Editing a minibinder against an EthD domain-containing protein

The target, an EthD domain-containing protein from Lachnospiraceae: MIKFSVLYPYKKGAWFDSKYYSKHHIAPYRNDPLVKGIIVESGDYSRDFQNPPQYMCIAHFFYDSMEDLYLSRSPERVASQIKDNVNFTNITATNLVSQIPYYNITKLESAGQE

The starting binder, 74 residues long: SSELFEFLQSLGDEYTEAYDALQPLAENPDAQKALLDAAKKNENDPDKIIDELLKIAQKFWDKRFGSRSSRRRR

Predicted structure:
């Protein structure tokens, strides 16, 4: 199992519309049968945090293989995604492809799904 | 090849979002030559570089992975 991660680092003057991102920007991946799971993390404030988050958002896309990742992220899809960036952020994202040598998840349900 | 990625990196960080779409072509010499030539031709126009590279990459991607998969999902 391979994980593709998209990281949106905080910078001064950064903005990130997490509602647009979750509803619209990632829609192609929700509809892609090659994507086995999606997790979107928001770097929100809690009452315990006084400083800006290190990342405004981290998104995780799960694939069975590198080949599936390449099929899912065609150049055409990536081009469309880059053009959509202006609708939700001014941050240049960085990417990470990783293997998952260990996981232990007893239960995970989408809060506020749909 | 590494020559394409080194050239793009020398132009700045704004092209990094496109890199994963170019990775499947890293060992295709014809693709690497075409991509590098297009990057050099458009080096003074950042928005045009991304568009041209991904259009070229899509042509080679279609040869490797086929273009009919999206039309047969029924």
């Amino acid at each position: 199992m391979i994980k593709f991660s998209v990281l949106y680092p905080y910078k001064k003057g950064a903005w990130f519309d997490s509602k647009y991102y979750s509803k619209h920007h990632i829609a192609p991946y929700r509809n892609d049968p090659l994507v086995k799971g999606i997790i979107v993390e928001s770097g929100d404030y809690s009452r315990d945090f006084q400083n800006p988050p290190q990342y405004m958002c981290i998104a995780h896309f799960f694939y069975d293989s590198m080949e599936d990742l390449y099929l899912s992220r065609s150049p055409e899809r990536v081009a469309s995604q880059i053009k959509d960036n202006v609708n939700f952020t001014n941050i240049t994202a960085t990417n990470l492809v990783s293997q998952i040598p260990y996981y232990n998840i007893t239960k995970l349900e989408s809060a506020g799904q749909e | 090849s590494s020559e394409l990625f080194e050239f793009l990196q020398s132009l700045g960080d704004e092209y990094t979002e496109a890199y994963d779409a170019l990775q499947p072509l890293a060992e295709n010499p014809d693709a690497q030559k075409a991509l590098l030539d297009a990057a050099k031709k458009n080096e003074n126009d950042p928005d045009k570089i991304i568009d041209e590279l991904l259009k070229i990459a899509q042509k080679f991607w279609d040869k490797r992975f086929g273009s009919r998969s999206s039309r047969r999902r029924r």

The site on the target takes in a largely helical stretch from Glu67 to Asn85, the loop residues Thr92 and Ala93, and the strand residues Phe4, Asn95 and Val97. The binder faces it with its second and fourth helices. All structures and binding outcomes here come from computation, and none is measured. Each trial edits one binder residue in the running best, which is initially the starting design.

Trial 1. Problem: What happens with serine in place of the binder's Arg73? Solution: The predicted effect is neutral, and the starting design remains the running best. This residue lies in the binder's tail, where neither side chain keeps a steady contact with the target, so the positive charge seems dispensable.

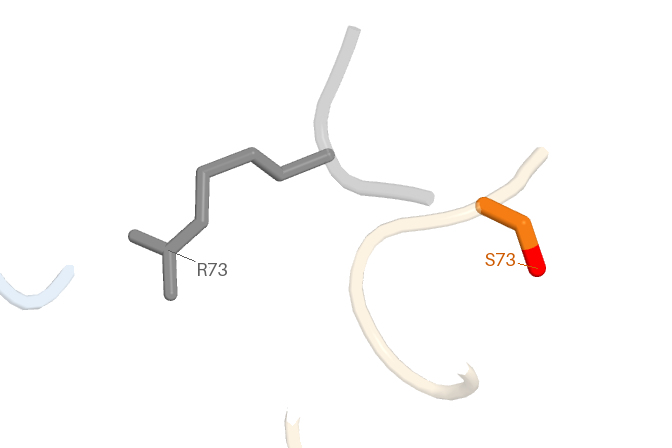
Serine in place of binder Arg73, with the old binder overlaid on the new pose, the old side chain gray, the new one orange, and no target residue (blue in close-ups) near enough to draw. Each close-up shows one of several predicted models, with close polar atoms joined by dashes; some don't hold up in repeat predictions, and the text doesn't count them.

Trial 2. Problem: How does asparagine fare in place of Leu54, in the fourth helix? Solution: The predicted effect is strongly negative, and leucine stays. Leucine rests against the target's Pro75, Val78 and Ala79, whereas asparagine misses Val78. Binder Trp61 also loses its hydrogen bond to the backbone of target Tyr70. A shorter, polar side chain is probably a poor match for this nonpolar patch.

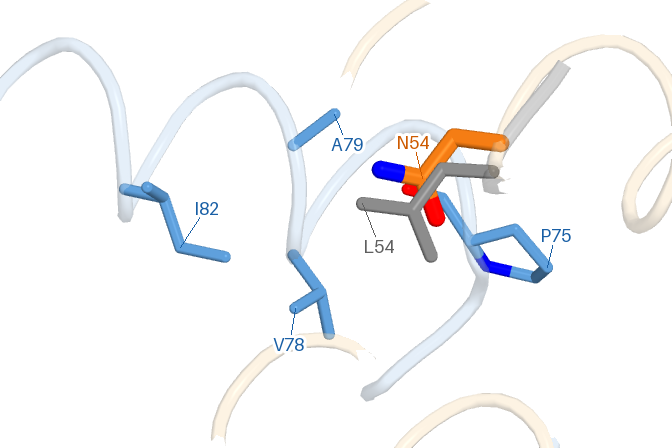
Asparagine in place of Leu54, with target Pro75, Val78, Ala79 and Ile82.

Trial 3. Problem: What follows from asparagine in place of Asp20, in the second helix? Solution: The edit has a negative predicted effect and is dropped. Both side chains lie against target Phe4, but only aspartate forms a salt bridge with target Arg73. Asparagine, similar in shape but uncharged, apparently gives up that attraction and offers nothing in exchange.

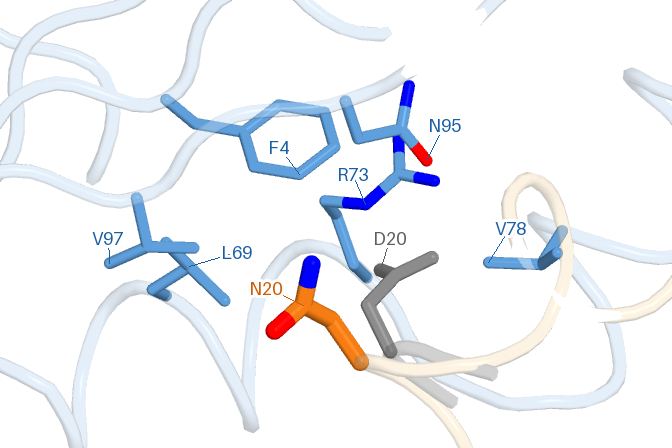
Asparagine in place of Asp20, with nearby target residues including Phe4, Leu69 and Arg73.

Trial 4. Problem: What does alanine do in place of Ile50, in the fourth helix? Solution: Its predicted effect is strongly negative, so isoleucine is retained. Isoleucine only grazes target Ile82, and alanine has no lasting target contact. Elsewhere, binder Asp20 gains contact with target Asn95 but loses its salt bridge to target Arg73, and binder Leu54 leaves target Val78. These indirect changes suggest that Ile50 helps hold the binder's contact residues in position.

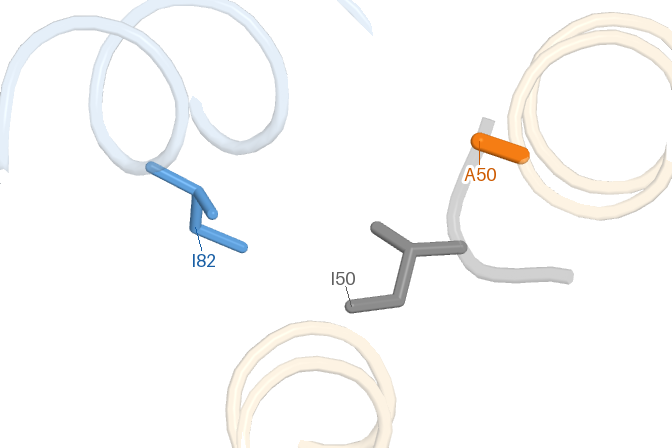
Alanine in place of Ile50, with target Ile82.

Trial 5. Problem: What comes of lysine in place of Phe65, in the fourth helix? Solution: The predicted effect is negative, and the running best is unchanged. The phenylalanine ring lies against the target's Tyr70 and Leu71, while lysine settles on nothing. Binder Asp20 also loses touch with target Phe4. A flexible, charged chain presumably cannot cover these residues as a broad ring does.

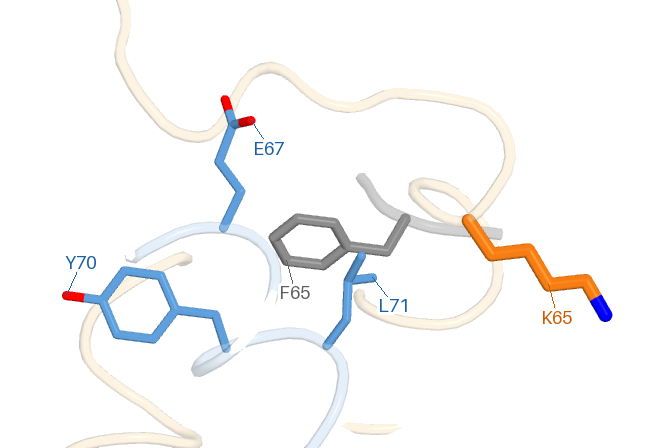
Lysine in place of Phe65, with target Glu67, Tyr70 and Leu71.

Trial 6. Problem: How does the design respond to glycine in place of Pro24, in the second helix? Solution: A strongly negative predicted effect rules the edit out. Proline sits against target Tyr70, which glycine hardly reaches. Proline rings often pair well with aromatic rings, and they also restrict the backbone, so the edit may cost both nonpolar surface and local shape.

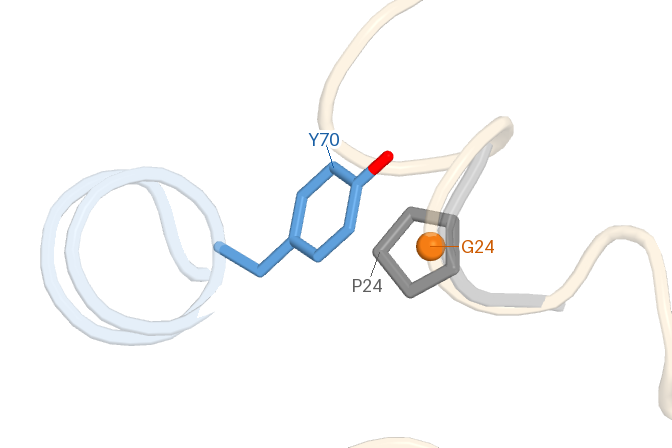
Glycine in place of Pro24, with target Tyr70.

Trial 7. Problem: What happens with isoleucine in place of Ala18, in the second helix? Solution: The predicted effect is positive, and the design with Ile18 becomes the running best. Both residues merely brush the target's Val78 and Ile82, and binder Glu17 loses its contact with that Ile82, so the contacts do not explain the gain. One possibility is that the larger nonpolar side chain fills out the binder's own packing beside the interface.

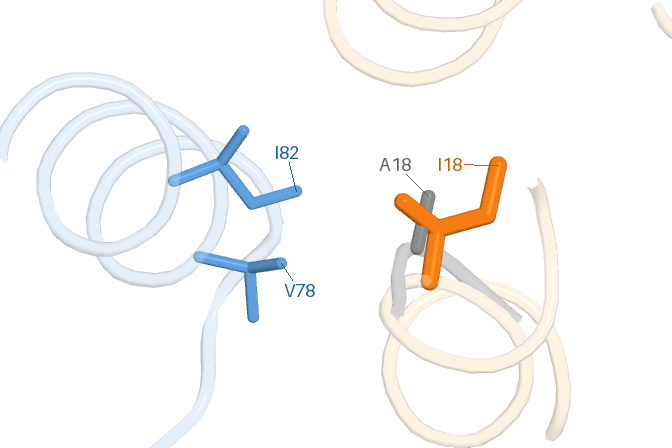
Isoleucine in place of Ala18, with target Val78 and Ile82.

Trial 8. Problem: With Ile18 present, what does serine do in place of the binder's Arg73? Solution: Again the predicted effect is neutral, and the edit is not carried forward. As before, neither side chain at this tail position makes lasting contact with the target.

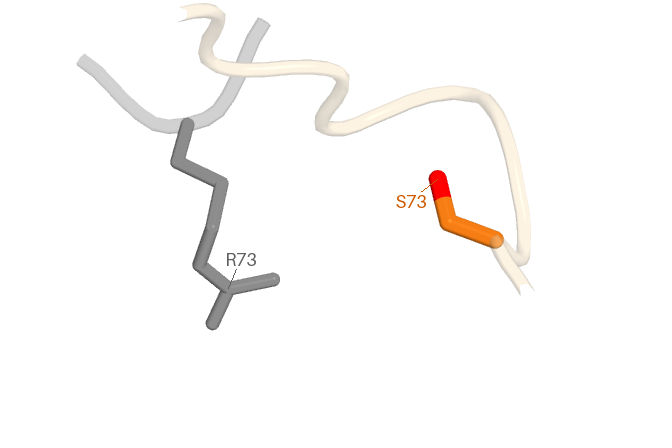
Serine in place of binder Arg73, with the old binder overlaid on the new pose and no target residue near enough to draw.

Trial 9. Problem: How does arginine fare in place of Glu17, in the second helix? Solution: The predicted effect is negligible, and glutamate stays. Glutamate hydrogen-bonds to target Asn85 and touches target Ala93. Arginine keeps Ala93, adds target Thr92, and makes backbone hydrogen bonds to the target's Arg73 and Asn95. The bond to Asn85 goes, as does one from binder Thr16 to the backbone of Ala93. Gains and losses seem to cancel, even with the charge reversed.

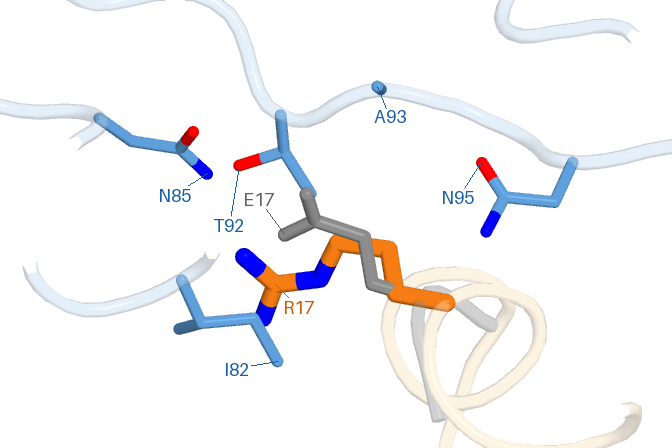
Arginine in place of Glu17, with target Ile82, Asn85, Thr92, Ala93 and Asn95.

Trial 10. Problem: What follows from leucine in place of Gln23, in the second helix? Solution: With a neutral predicted effect, the edit is set aside. Glutamine and leucine both lean on target Tyr70. The carbon portion of glutamine may already supply what this contact needs, leaving little for a fully nonpolar side chain to add.

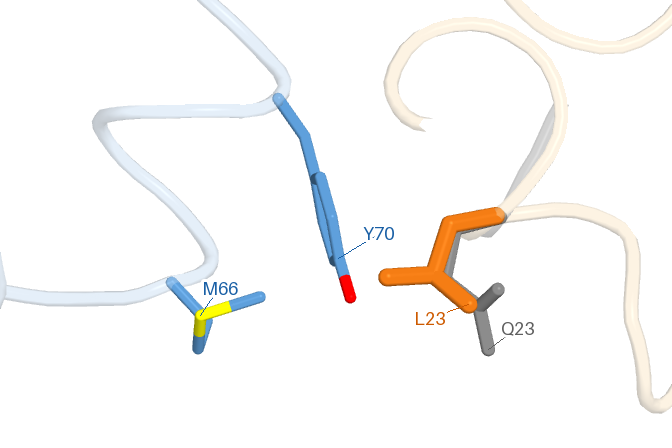
Leucine in place of Gln23, with target Met66 and Tyr70.

Trial 11. Problem: What comes of phenylalanine in place of Leu54? Solution: The predicted effect is strongly negative, and the running best stands. The ring keeps leucine's contacts with the target's Pro75, Val78 and Ala79 and also reaches Ile82, as binder Glu17 now does. However, binder Thr16 loses its hydrogen bond to target Ala93, binder Asp20 stops packing against target Arg73, and binder Ala21 leaves target Pro75. The extra bulk probably unseats the second helix. Taken with the asparagine trial, this suggests that size matters here as well as nonpolar character.

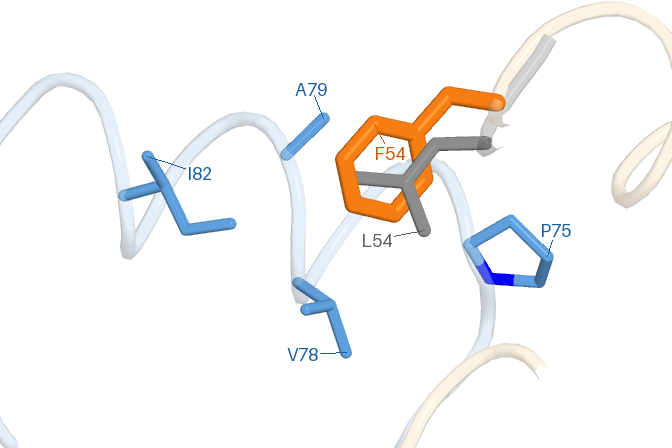
Phenylalanine in place of Leu54, with target Pro75, Val78, Ala79 and Ile82.

Trial 12. Problem: What does leucine do in place of Ala57, in the fourth helix? Solution: It has a strongly negative predicted effect and is discarded. Either residue touches target Pro75, but with leucine, binder Leu54 loses that proline and binder Ala21 loses target Val78. Binder Asp13 and Glu17 gain contacts with target Thr92 and Ile82, respectively. The larger side chain likely acts as a wedge, holding its neighbors off the target.

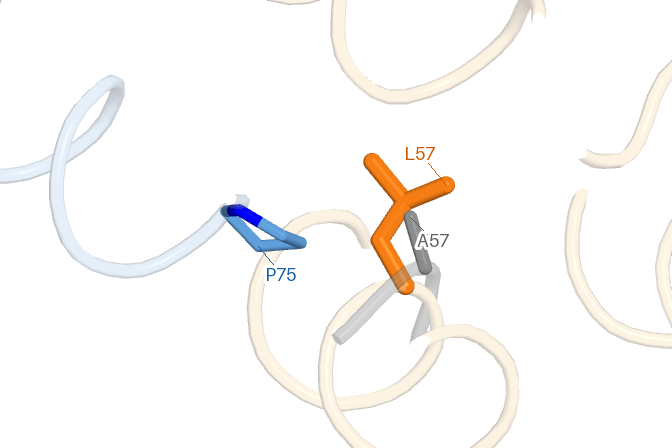
Leucine in place of Ala57, with target Pro75.

Trial 13. Problem: How does the design respond to isoleucine in place of Asp20? Solution: The predicted effect is positive, and Ile20 joins Ile18 in the running best. Aspartate lies against the target's Phe4 and Arg73 and forms a salt bridge with the latter. Isoleucine gives up the bridge, but still touches both residues and adds target Leu69. Binder Glu17 also regains target Ile82. Unlike asparagine, isoleucine seems to repay the lost charge by covering more nonpolar surface.

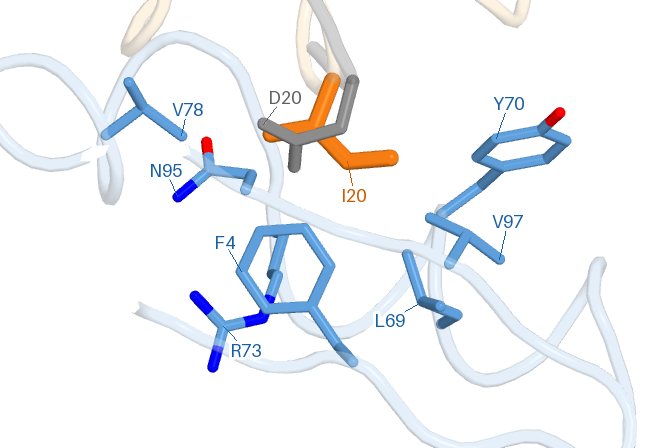
Isoleucine in place of Asp20, with nearby target residues including Phe4, Leu69 and Arg73.

Trial 14. Problem: What happens with glutamate in place of Ala57? Solution: Here the predicted effect is strongly negative, and alanine stays. Glutamate still touches target Pro75, but the binder shifts on the target. Binder Glu17 leaves the target's Ile82 and Asn85 for contact with its Phe4 and a salt bridge to its Arg73. Binder Tyr15 meets target Ile82, and binder Thr16 loses its bond to target Ala93. Crowding is again a likely cause, perhaps compounded by a charge against the nonpolar proline ring.

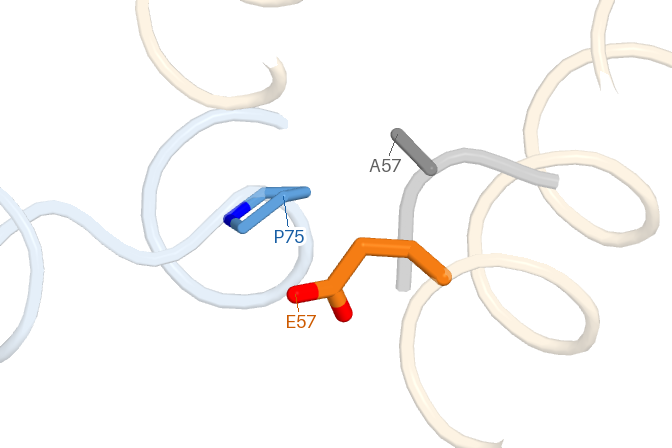
Glutamate in place of Ala57, with target Pro75.

Trial 15. Problem: How does aspartate fare in place of Pro24? Solution: The edit is rejected, its predicted effect being strongly negative. Aspartate keeps proline's contact with target Tyr70, although binder Gln23 loses its own. Reaching the tyrosine is apparently not enough: like glycine, aspartate lacks the rigid, nonpolar ring that seems to suit this spot.

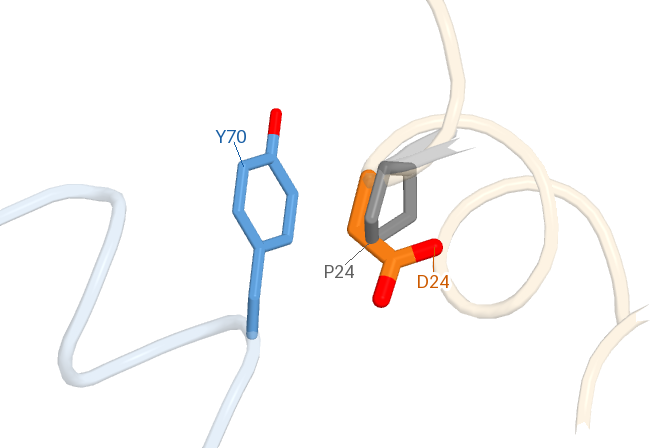
Aspartate in place of Pro24, with target Tyr70.

Trial 16. Problem: What follows from glycine in place of Ala57? Solution: The predicted effect is neutral, and the running best keeps alanine. Alanine's contact with target Pro75 fades to a light touch with glycine, at no evident cost. Leaving room for the proline appears to matter more than pressing against it.

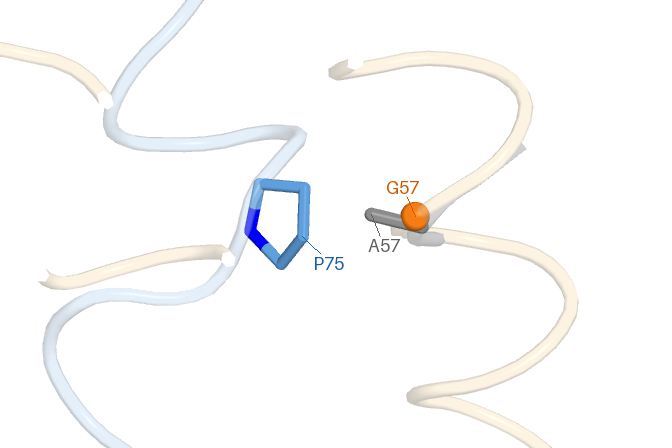
Glycine in place of Ala57, with target Pro75.

Trial 17. Problem: What comes of leucine in place of Phe65? Solution: Leucine has a negative predicted effect and is not kept. Where phenylalanine covers the target's Tyr70 and Leu71, leucine only skims Leu71, and binder Trp61 loses its hydrogen bond to the Tyr70 backbone. Since both lysine and leucine fall short, the breadth of the aromatic ring probably matters beyond simply being nonpolar.

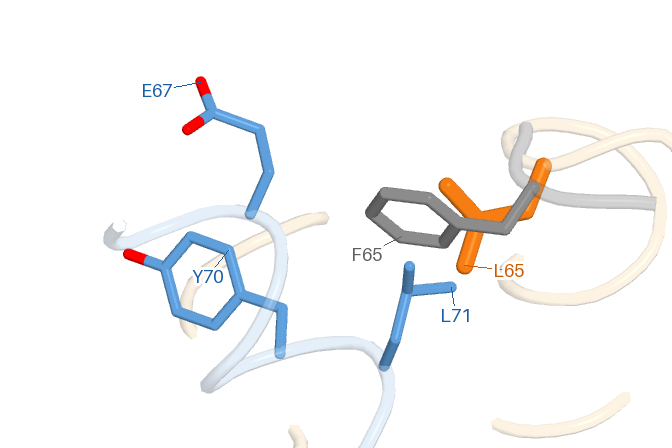
Leucine in place of Phe65, with target Glu67, Tyr70 and Leu71.

Trial 18. Problem: What does isoleucine do in place of the binder's Arg73? Solution: Its predicted effect is negligible, and arginine remains. Neither residue holds a steady contact with the target, which probably explains why charged, polar and nonpolar side chains all fare alike here.

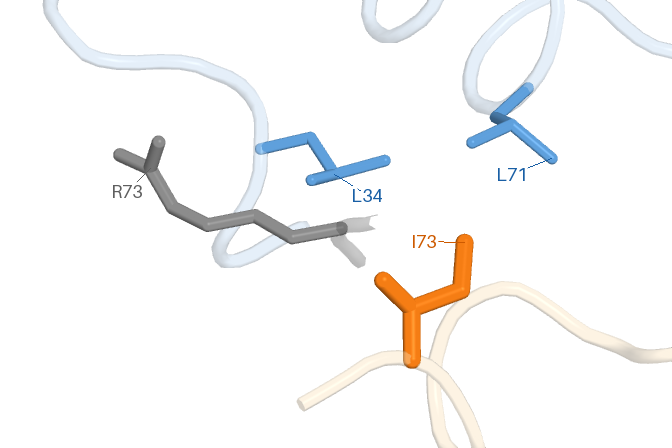
Isoleucine in place of binder Arg73, with the old binder overlaid on the new pose, and target Leu34 and Leu71.

Trial 19. Problem: With Ile20 present, what happens with leucine in place of Ala57? Solution: The predicted effect is negative, though less severe than before, and the edit is dropped. Leucine touches target Pro75 as alanine does, but binder Ala21 again loses target Val78. The repeated loss supports the inference that bulk here disturbs the seating of the second helix.

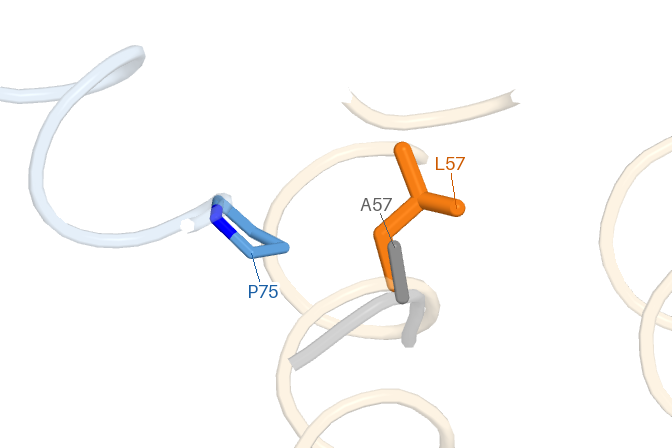
Leucine in place of Ala57 in the design carrying Ile20, with target Pro75.

The best design overall comes from trial 13 and carries isoleucine in place of both Ala18 and Asp20. It is predicted to be far better than the start, and its interface is modelled with confidence.

Its sequence: SSELFEFLQSLGDEYTEIYIALQPLAENPDAQKALLDAAKKNENDPDKIIDELLKIAQKFWDKRFGSRSSRRRR

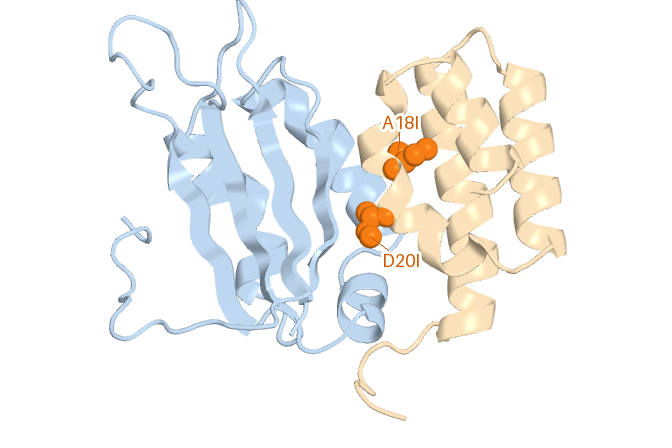
The whole final complex, with the target pale blue, the binder pale orange, and the side chains that differ from the start as orange spheres.

What does this target want from a binder? The predictions favor a close, largely nonpolar fit. Around the target's Pro75, Val78 and Ala79, they favor leucine at binder position 54 and a very small residue, alanine or glycine, at 57. Around the target's Tyr70 and Leu71, they favor proline at binder position 24 and an aromatic ring at 65. At binder position 20, facing the target's Phe4, Leu69 and Arg73, isoleucine is preferred even to a salt bridge. Isoleucine is also favored over alanine at binder positions 18 and 50, despite little direct contact.

Binder Thr16, Ala21, Gln58 and Trp61 also take part in the modelled interface, as does a salt bridge from binder Arg74 to target Glu67, but no trial edits them. Binder positions 17, 23 and 73 tolerate the replacements tried. The predictions argue against bulk at binder position 57, a polar or oversized residue at 54, shrinking Ile50, giving up the rings at 24 and 65, and removing the charge at 20 without adding nonpolar contact.